# Designing a minibinder against a tRNA wybutosine-synthesis domain-containing protein

Target, a tRNA wybutosine-synthesis domain-containing protein: MLDRPANKDFWERLLKSLEIMNSFSCRKVIRLTMVKGYNMKNPEGYAKLINIANPDFVELKAYMHVGESRKRLPREAMPFHEDVKEFAEKVSELSGYPYKDEQKESRVVLLARK

Starting minibinder: MPVLGPILLVLDDGPRVTPKSIGPIRDEDPERTTEFVLSWIRREPPRPLSPEDEEKFEALARLVAPYMEDQ

The two are predicted to dock like this:
């Protein structure tokens, strides 16, 4: 039996962090690192988190299969740019954060607050 | 169930961007796209942390610290 649920404590910390983030006056960016087959689902959930934090930008980037991550995740978990863009388009529609820019060489898509 | 995956917070707190990482999966290459994002941030005047927000920044750091240490 766990002394405390790890998932519950993590989720509470994440939500509180996003609420605190919303209270800052400074410029804010949420970066989402996309891992194919693992977290490129539930764009509605991402949109809700984005709207809690109210960042100036959202950056969706591909997981890069380098260093220590090569021991934990297969190369197939590294999305192509097109995979990231397709997911970013869903998040954009659901969050109300329009597409702003992308950099294909880095497999990144940027969304911005209206 | 929460959305899984790394989430990196990038705060513009004055003279430089201060990246923070939160999420169940560590961002293995946090610098890879930083200049891309910074080019967009820098198109507008910076909005640094207010003195009142400094305590909030420390609270944020404490909230994410155990998460980052488990990576």
């Amino acid at each position: 039996m766990l002394d405390r649920p790890a998932n519950k404590d993590f989720w509470e910390r994440l939500l509180k962090s996003l609420e605190i983030m919303n209270s800052f006056s400074c410029r804010k960016v949420i970066r989402l690192t996309m891992v194919k087959g693992y977290n490129m689902k539930n764009p509605e959930g991402y949109a809700k988190l984005i709207n809690i934090a109210n960042p100036d930008f959202v950056e969706l980037k591909a997981y890069m299969h380098v260093g220590e991550s090569r021991k934990r995740l297969p190369r197939e978990a590294m999305p192509f740019h097109e995979d990231v863009k397709e997911f970013a388009e869903k998040v954009s529609e659901l969050s109300g954060y329009p597409y702003k820019d992308e950099q294909k060489e880095s497999r990144v898509v940027l969304l911005a607050r209206k | 169930m929460p959305v899984l995956g790394p989430i990196l917070l990038v705060l513009d707190d004055g003279p430089r961007v201060t990246p923070k990482s939160i999420g169940p999966i560590r961002d293995e290459d946090p610098e890879r796209t930083t200049e891309f994002v910074l080019s967009w941030i820098r198109r507008e005047p910076p909005r640094p942390l207010s003195p009142e927000d400094e305590e909030k920044f420390e609270a944020l750091a404490r909230l994410v610290a155990p998460y980052m240490e488990d990576q």

All structures and binding effects described here come from computer predictions of the complex, not from measurements.

1. The binder mutations D12→S, G23→M and K56→M reduce predicted binding. In the starting design, our first baseline, D12 pairs its backbone with target R27, K56 rests on target S23 and F24, and G23 only grazes target F10. The variant has no reliable modelled placement, so its contacts are unknown. Removing a negative charge beside an arginine may hurt, but the three changes cannot be separated.

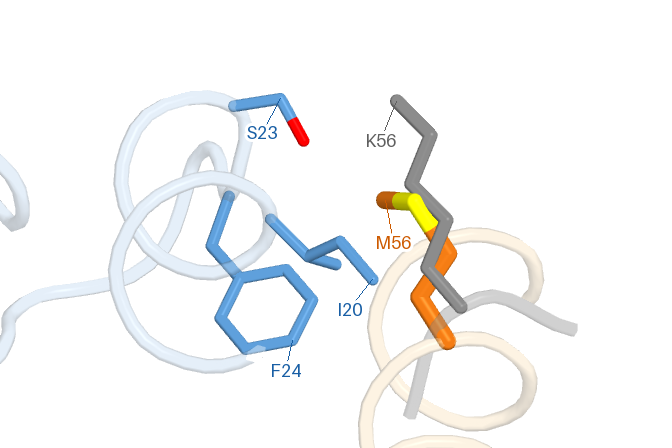
K56→M beside target I20, S23 and F24, with the old side chain in gray, the new one in orange and target residues in blue. Only one of the repeated predictions is pictured each time, with dashes for its possible hydrogen bonds; only those that persist from model to model count as bonds in the text.

2. With L4→F, V37→T and E44→R, predicted affinity decreases, and the docking becomes uncertain. In the baseline, binder L4 is marginal, V37 sits against target V29 and E59, and E44 forms a salt bridge with target R27. Threonine adds polarity to a packed site, while arginine would face another positive charge. Either could contribute.

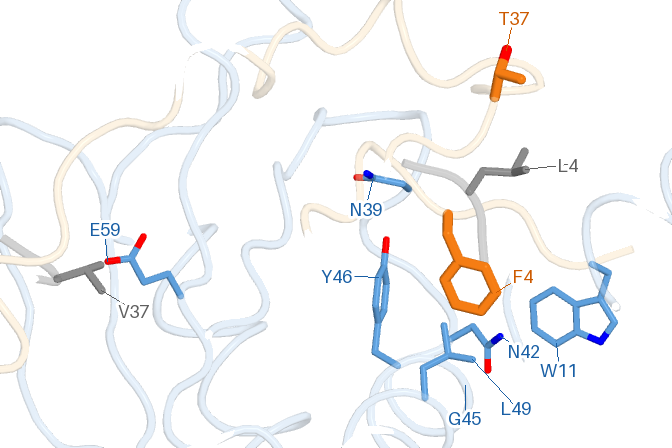
L4→F and V37→T, shown with target W11, N39, Y46, L49 and E59.

3. P6→I and I41→L leave predicted binding essentially unchanged. Binder residue 6 moves from target T33 to L32, and G5 takes over its backbone bond to T33, suggesting that the loop can slide. On the binder's first helix, L41 keeps the contacts with target R27 and F57 but loses V29. The baseline stays as it is.

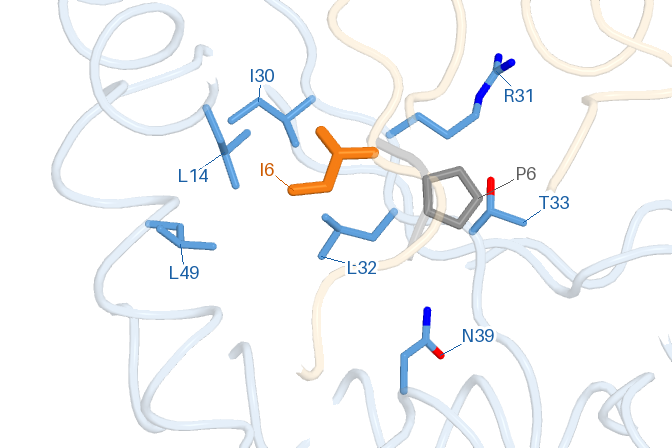
P6→I among target I30, R31, L32 and T33.

4. The combination L8→D, V10→S, P24→I and S50→H is expected to reduce affinity sharply. Binder L8 and V10 make backbone hydrogen bonds to target R31 and V29, running along the target's strand. P24 touches target F10, and S50 contributes little. No dependable complex emerges for the variant. Aspartate and serine favor strands less than the residues they replace, which may undermine the pairing.

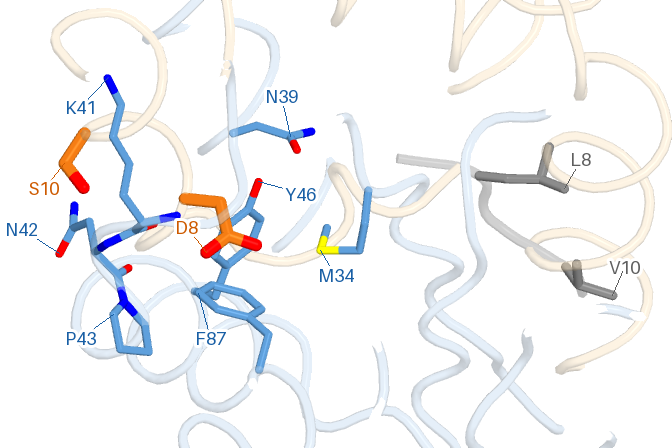
L8→D and V10→S overlaid on the baseline pose, with target M34, N39, K41 and Y46 drawn.

5. After G5→Y, E28→P and L49→N, predicted affinity is about the same, and the mutations are not kept. Binder Y5 finds no consistent partner. P28 trades contact with target S69 and a salt bridge to R72 for packing against V66, while N49 loses most of the leucine's contact with target F24 and C26. These loop contacts seem replaceable, though gains could be masking losses.

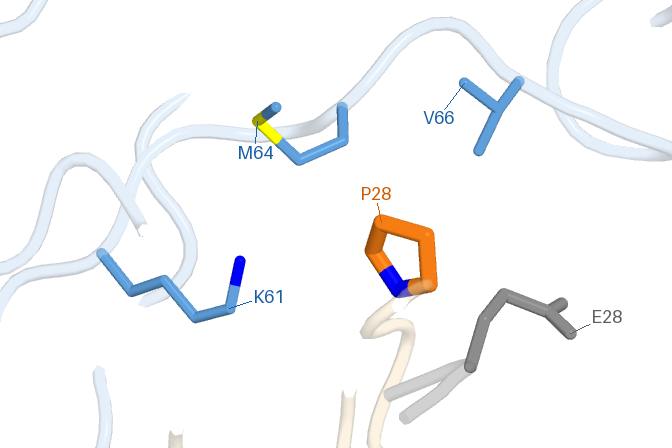
E28→P near target K61, M64 and V66, with the old binder overlaid on the new pose.

6. Predicted binding falls steeply with I41→T, E44→L and S50→A, and the model cannot settle on a pose. Binder I41 normally lies on target R27, V29 and F57, next to E44's salt bridge with R27, while S50 is peripheral. Leucine was tolerated at 41, so the smaller, more polar threonine is a plausible cause, although it is not tested alone.

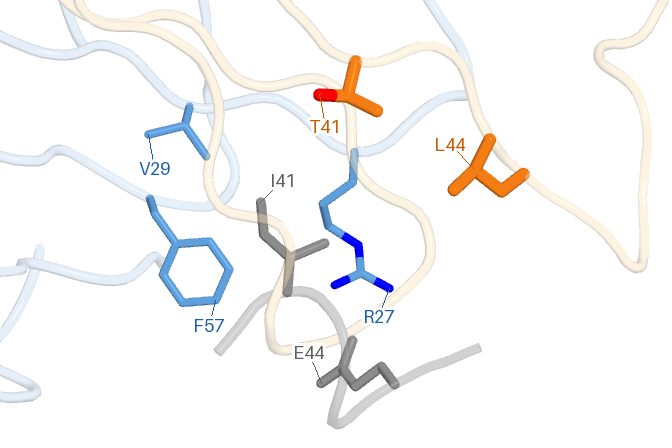
I41→T and E44→L overlaid on the baseline pose, beside target R27, V29 and F57.

7. R47→N, P48→Q and P66→Y lower predicted affinity. In the baseline, binder R47 forms a salt bridge with target D56 despite the nearby positive charges of R27 and R113. The backbone of P48 bonds to target S25, and P66 only brushes target R13. The variant's placement is unreliable. Losing the bridge, or loosening the loop between the binder's helices, might be responsible.

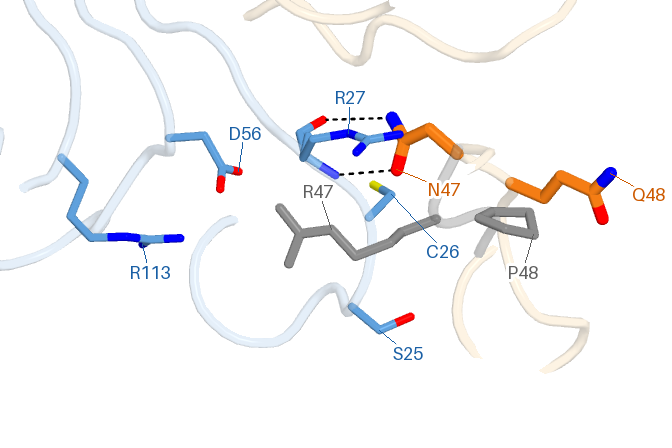
R47→N and P48→Q near target S25, C26, R27, D56 and R113.

8. With P19→F and T33→S, predicted binding is improved. Binder residue 19, on the second strand, has no steady contact before or after. S33 still hydrogen-bonds to target R31, now through its backbone as well, but gives up target E59 and V108. Elsewhere, binder L11 gains target M21 and I22 gains target F10, while E28 loses its salt bridge. The contacts do not single out a cause, though replacing a proline could help the strand form. Both mutations enter the baseline.

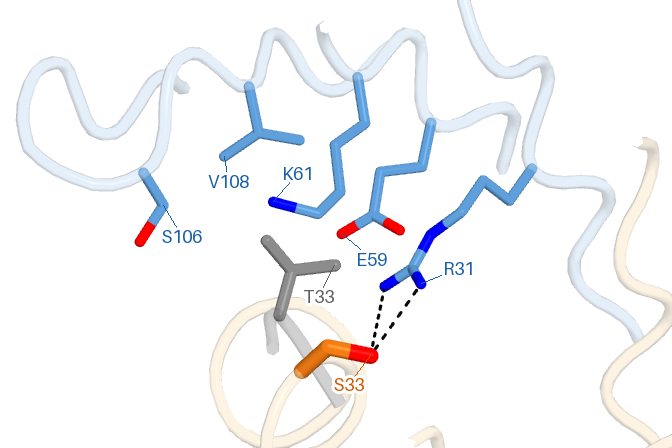
T33→S among target R31, E59, K61, S106 and V108.

9. I22→L and P48→L cause a large decrease in predicted affinity, leaving no trustworthy pose. Binder I22 had packed against target F10 and L14, and P48 had offered its backbone to target S25. Leucine suits a strand less well than isoleucine and lacks the ring with which proline restrains a loop, so either substitution could matter.

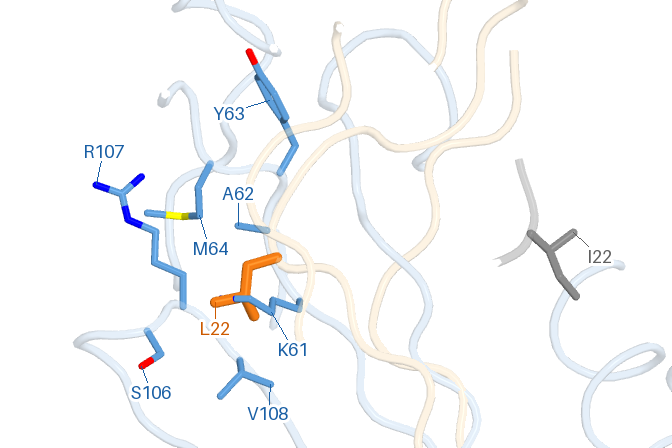
I22→L overlaid on the baseline pose, with target K61, Y63, M64 and V108 drawn.

10. Predicted binding is greatly reduced by P6→D, R47→K and P48→N, and the binder's position is unresolved. In the baseline, binder P6 pairs with target T33, while R47 lies along target C26 and R27 and bridges to D56. Lysine keeps the charge but has fewer ways to hydrogen-bond. Every variant that replaces P48 has fared worse, hinting that its rigidity matters, though other mutations always accompany it.

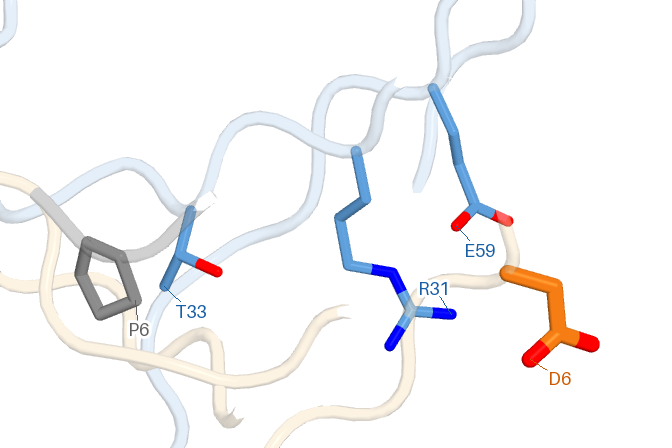
P6→D overlaid on the baseline pose, near target R31, T33 and E59.

11. The variant carrying L4→F, K56→L and Y67→I has lower predicted affinity. Binder F4 leaves target F10 for a patch formed by W11, G45, Y46 and L49. L56 adds target I20 to its F24 contact, and I67 still touches target F10. Meanwhile, binder D12 loses its salt bridge to target R27 and E44 gains one. The contacts do not clearly explain the decline, and the extra hydrophobic packing brings no net predicted benefit.

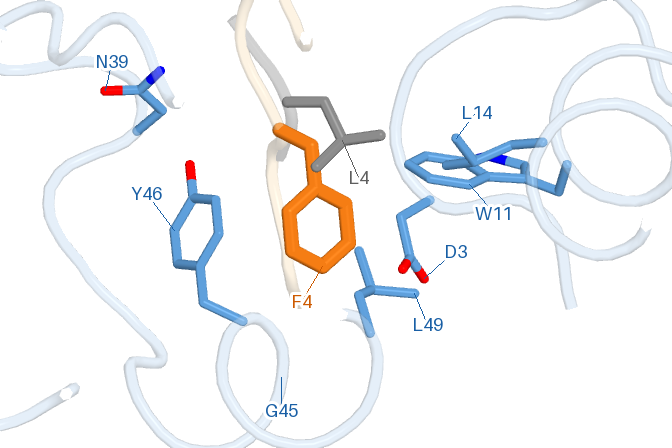
L4→F with target W11, L14, G45, Y46 and L49.

12. I7→V, F36→M and L63→F are expected to reduce affinity. The shorter V7 loses the isoleucine's packing on target L14 and L32. Binder M36 reaches the same target residues as the phenylalanine, D101, E102, Q103 and V108, but without a flat ring. F63 shifts from target K16 to R13. Binder L11 and I41 also lose contact with target F24 and V29, respectively, so looser packing may account for the result.

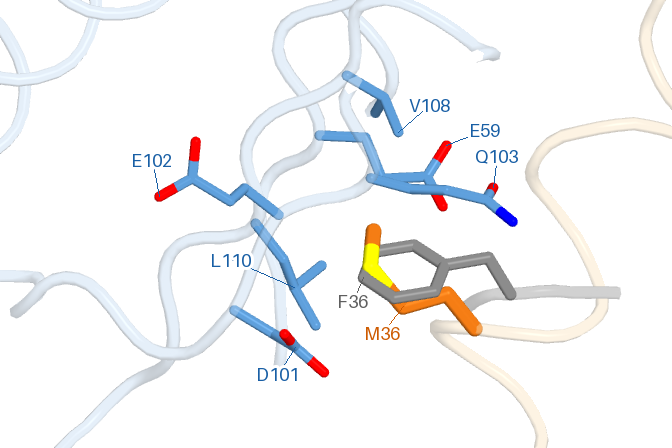
F36→M against target D101, E102, Q103, V108 and L110.

13. With I41→V, E44→D and M68→A, predicted affinity drops markedly and no credible docking remains. Each mutation shortens a binder side chain. I41 had covered target R27, V29 and F57, E44 had bonded to target R27 through its backbone, and M68 had no stable contact. Alongside the leucine and threonine variants, this suggests that position 41 needs a hydrophobic residue larger than valine.

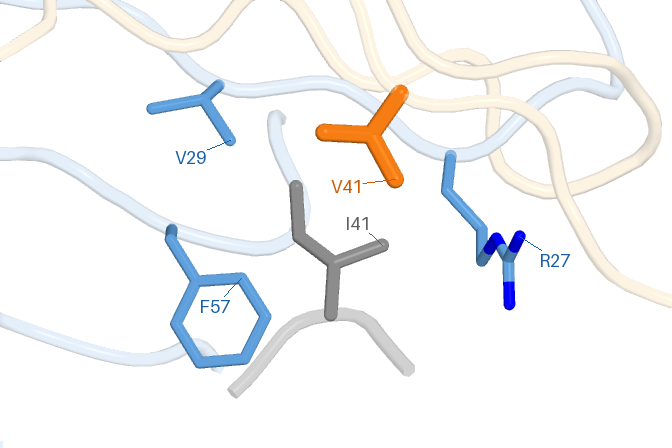
I41→V overlaid on the baseline pose, beside target R27, V29 and F57.

14. T18→P, K20→L and Y67→F increase predicted affinity, and the pose shifts. Binder residues 18 and 20 previously had no steady contacts. Now P18 packs against target F24, C26 and K28, and L20 against target S17, L18 and M21. The backbones of binder P18, L20 and I22 bond to target V29 and R31, while P6 and I7 let go of target T33 and L32. In effect, the binder's second strand takes over the pairing, and the earlier F19 now rests on target V29 and R31. Binder F67 keeps target F10 and adds N7 and R13. Swapping lysine for leucine plausibly lets this strand face the hydrophobic surface, but no mutation is isolated. All three join the baseline.

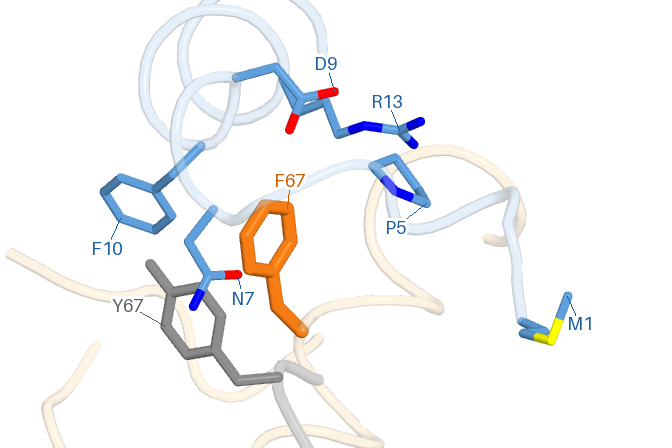
Y67→F near target N7, D9, F10 and R13.

15. I7→F, D29→G and A59→S strongly reduce predicted binding, and the complex is no longer modelled with confidence. In the new baseline, binder I7 has no regular partner and A59 only skims target I20, whereas D29 touches target M64 and bonds through its backbone to K61. Glycine might loosen the approach to the first helix, though effects on the binder's own fold are also possible.

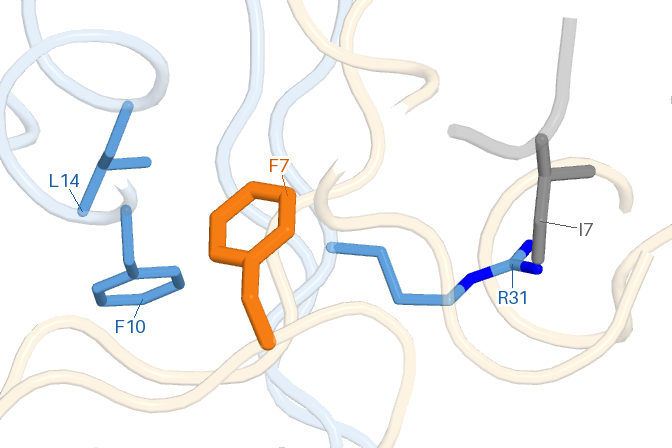
I7→F overlaid on the baseline pose, with target F10, L14 and R31.

16. A large loss of predicted affinity follows L49→P, D53→T and P66→E, with no well-defined pose. Binder L49 had rested on target C26, and P66 was barely involved. D53, on the second helix, had hydrogen-bonded to target S25 and to the backbone of S25 and C26. Aspartate is well suited to accepting bonds from such a loop, and threonine may fail to reproduce them. Proline could also distort position 49, where asparagine was tolerated.

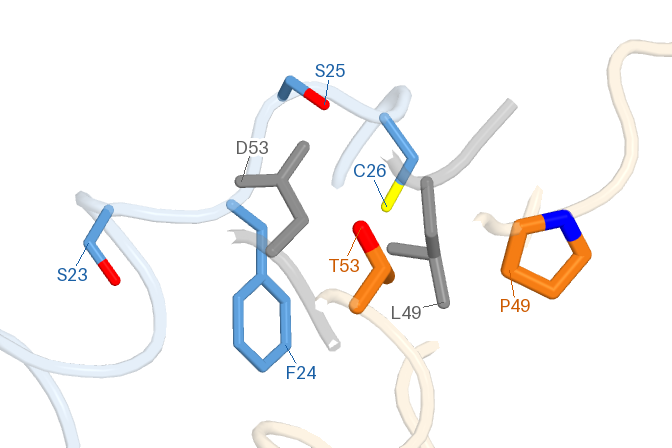
D53→T and L49→P beside target S23, F24, S25 and C26.

17. The set I25→V, P30→A, E44→L and K56→A is expected to enhance affinity. Binder V25 withdraws from target Y63, S69 and L73, while neighboring R26 gains a backbone bond to target S69. Position 30 stays marginal, and A56 keeps target F24 but loses S23. L44 gives up the salt bridge to target R27 yet still packs against that residue, and also reaches F57. This broader hydrophobic contact may help, but E44→L was also in the much poorer variant 6, so any benefit seems to depend on context, perhaps on having I41. All four are carried forward.

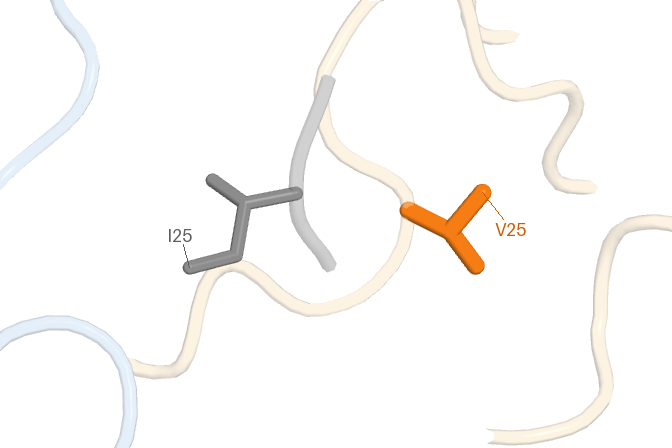
I25→V with the old binder overlaid on the new pose and no target residue close enough to draw.

18. Predicted binding shows no real change with M1→Q and W40→R. Binder Q1 picks up contact with target W11. R40 turns the tryptophan's hydrogen bond with target D101 into a salt bridge and keeps L110, but loses F57 and K100. The charge pairing may compensate for the lost aromatic packing. The baseline is retained.

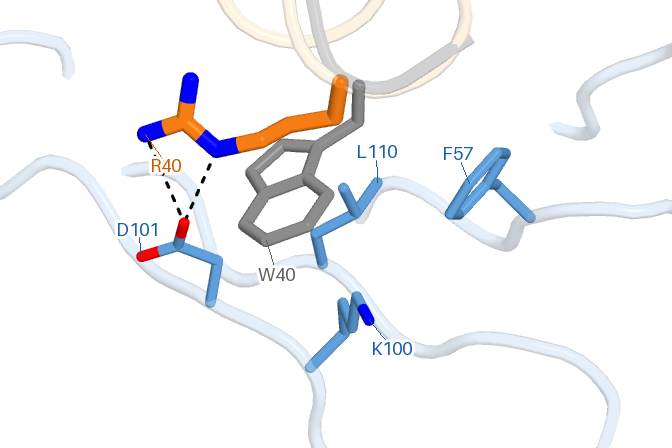
W40→R among target F57, K100, D101 and L110.

The best design overall is variant 17, whose predicted binding is much better than that of the starting design and whose interface is modelled with confidence. It carries T18→P, P19→F, K20→L, I25→V, P30→A, T33→S, E44→L, K56→A and Y67→F.

Final sequence: MPVLGPILLVLDDGPRVPFLSIGPVRDEDAERSTEFVLSWIRRLPPRPLSPEDEEAFEALARLVAPFMEDQ

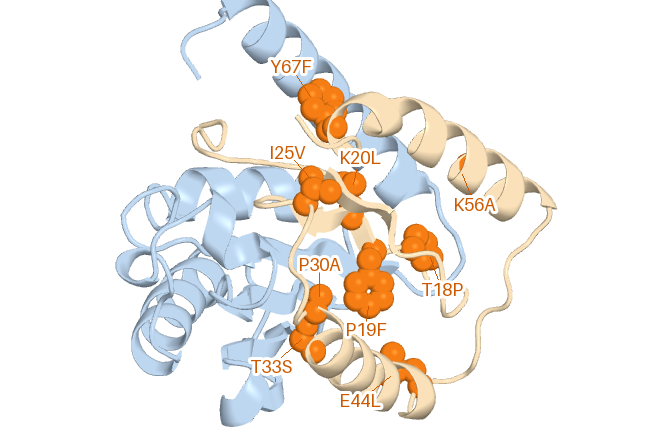
The final complex, with the target in pale blue, the binder in pale orange and side chains that differ from the start as orange spheres.

What does this target want from a binder? Since the mutations came in groups, preferences at single positions are inferences. The predictions favor a strand that pairs its backbone with target V29, R31 and T33 and carries hydrophobic side chains. Binder P18, L20 and I22 cover the surface running from target F24 through M21 and L18 to L14, while F19 lies on target V29 and R31.

On the first helix, they favor a small polar residue at binder 33, near target E59 and K61, and nonpolar packing from F36, V37, I41 and the adjoining L44 across target R27, V29, F57, V108 and L110. Position 41 appears to need isoleucine or leucine. Position 40 accepts tryptophan or arginine, both of which can bond to target D101.

Beyond that, the predictions favor keeping binder R47 and P48 in the connecting loop and D53 against target S25 and C26. Binder A56, F57 and L60 surround target F24, with L63 and F67 reaching target R13 and F10, respectively. They disfavor variants that put polar residues into the pairing strand, shrink position 41, or replace P48 or D53. Extra bulk at the binder's N-terminus brings no evident predicted gain, and the salt bridges from binder 28 and 44 appear dispensable.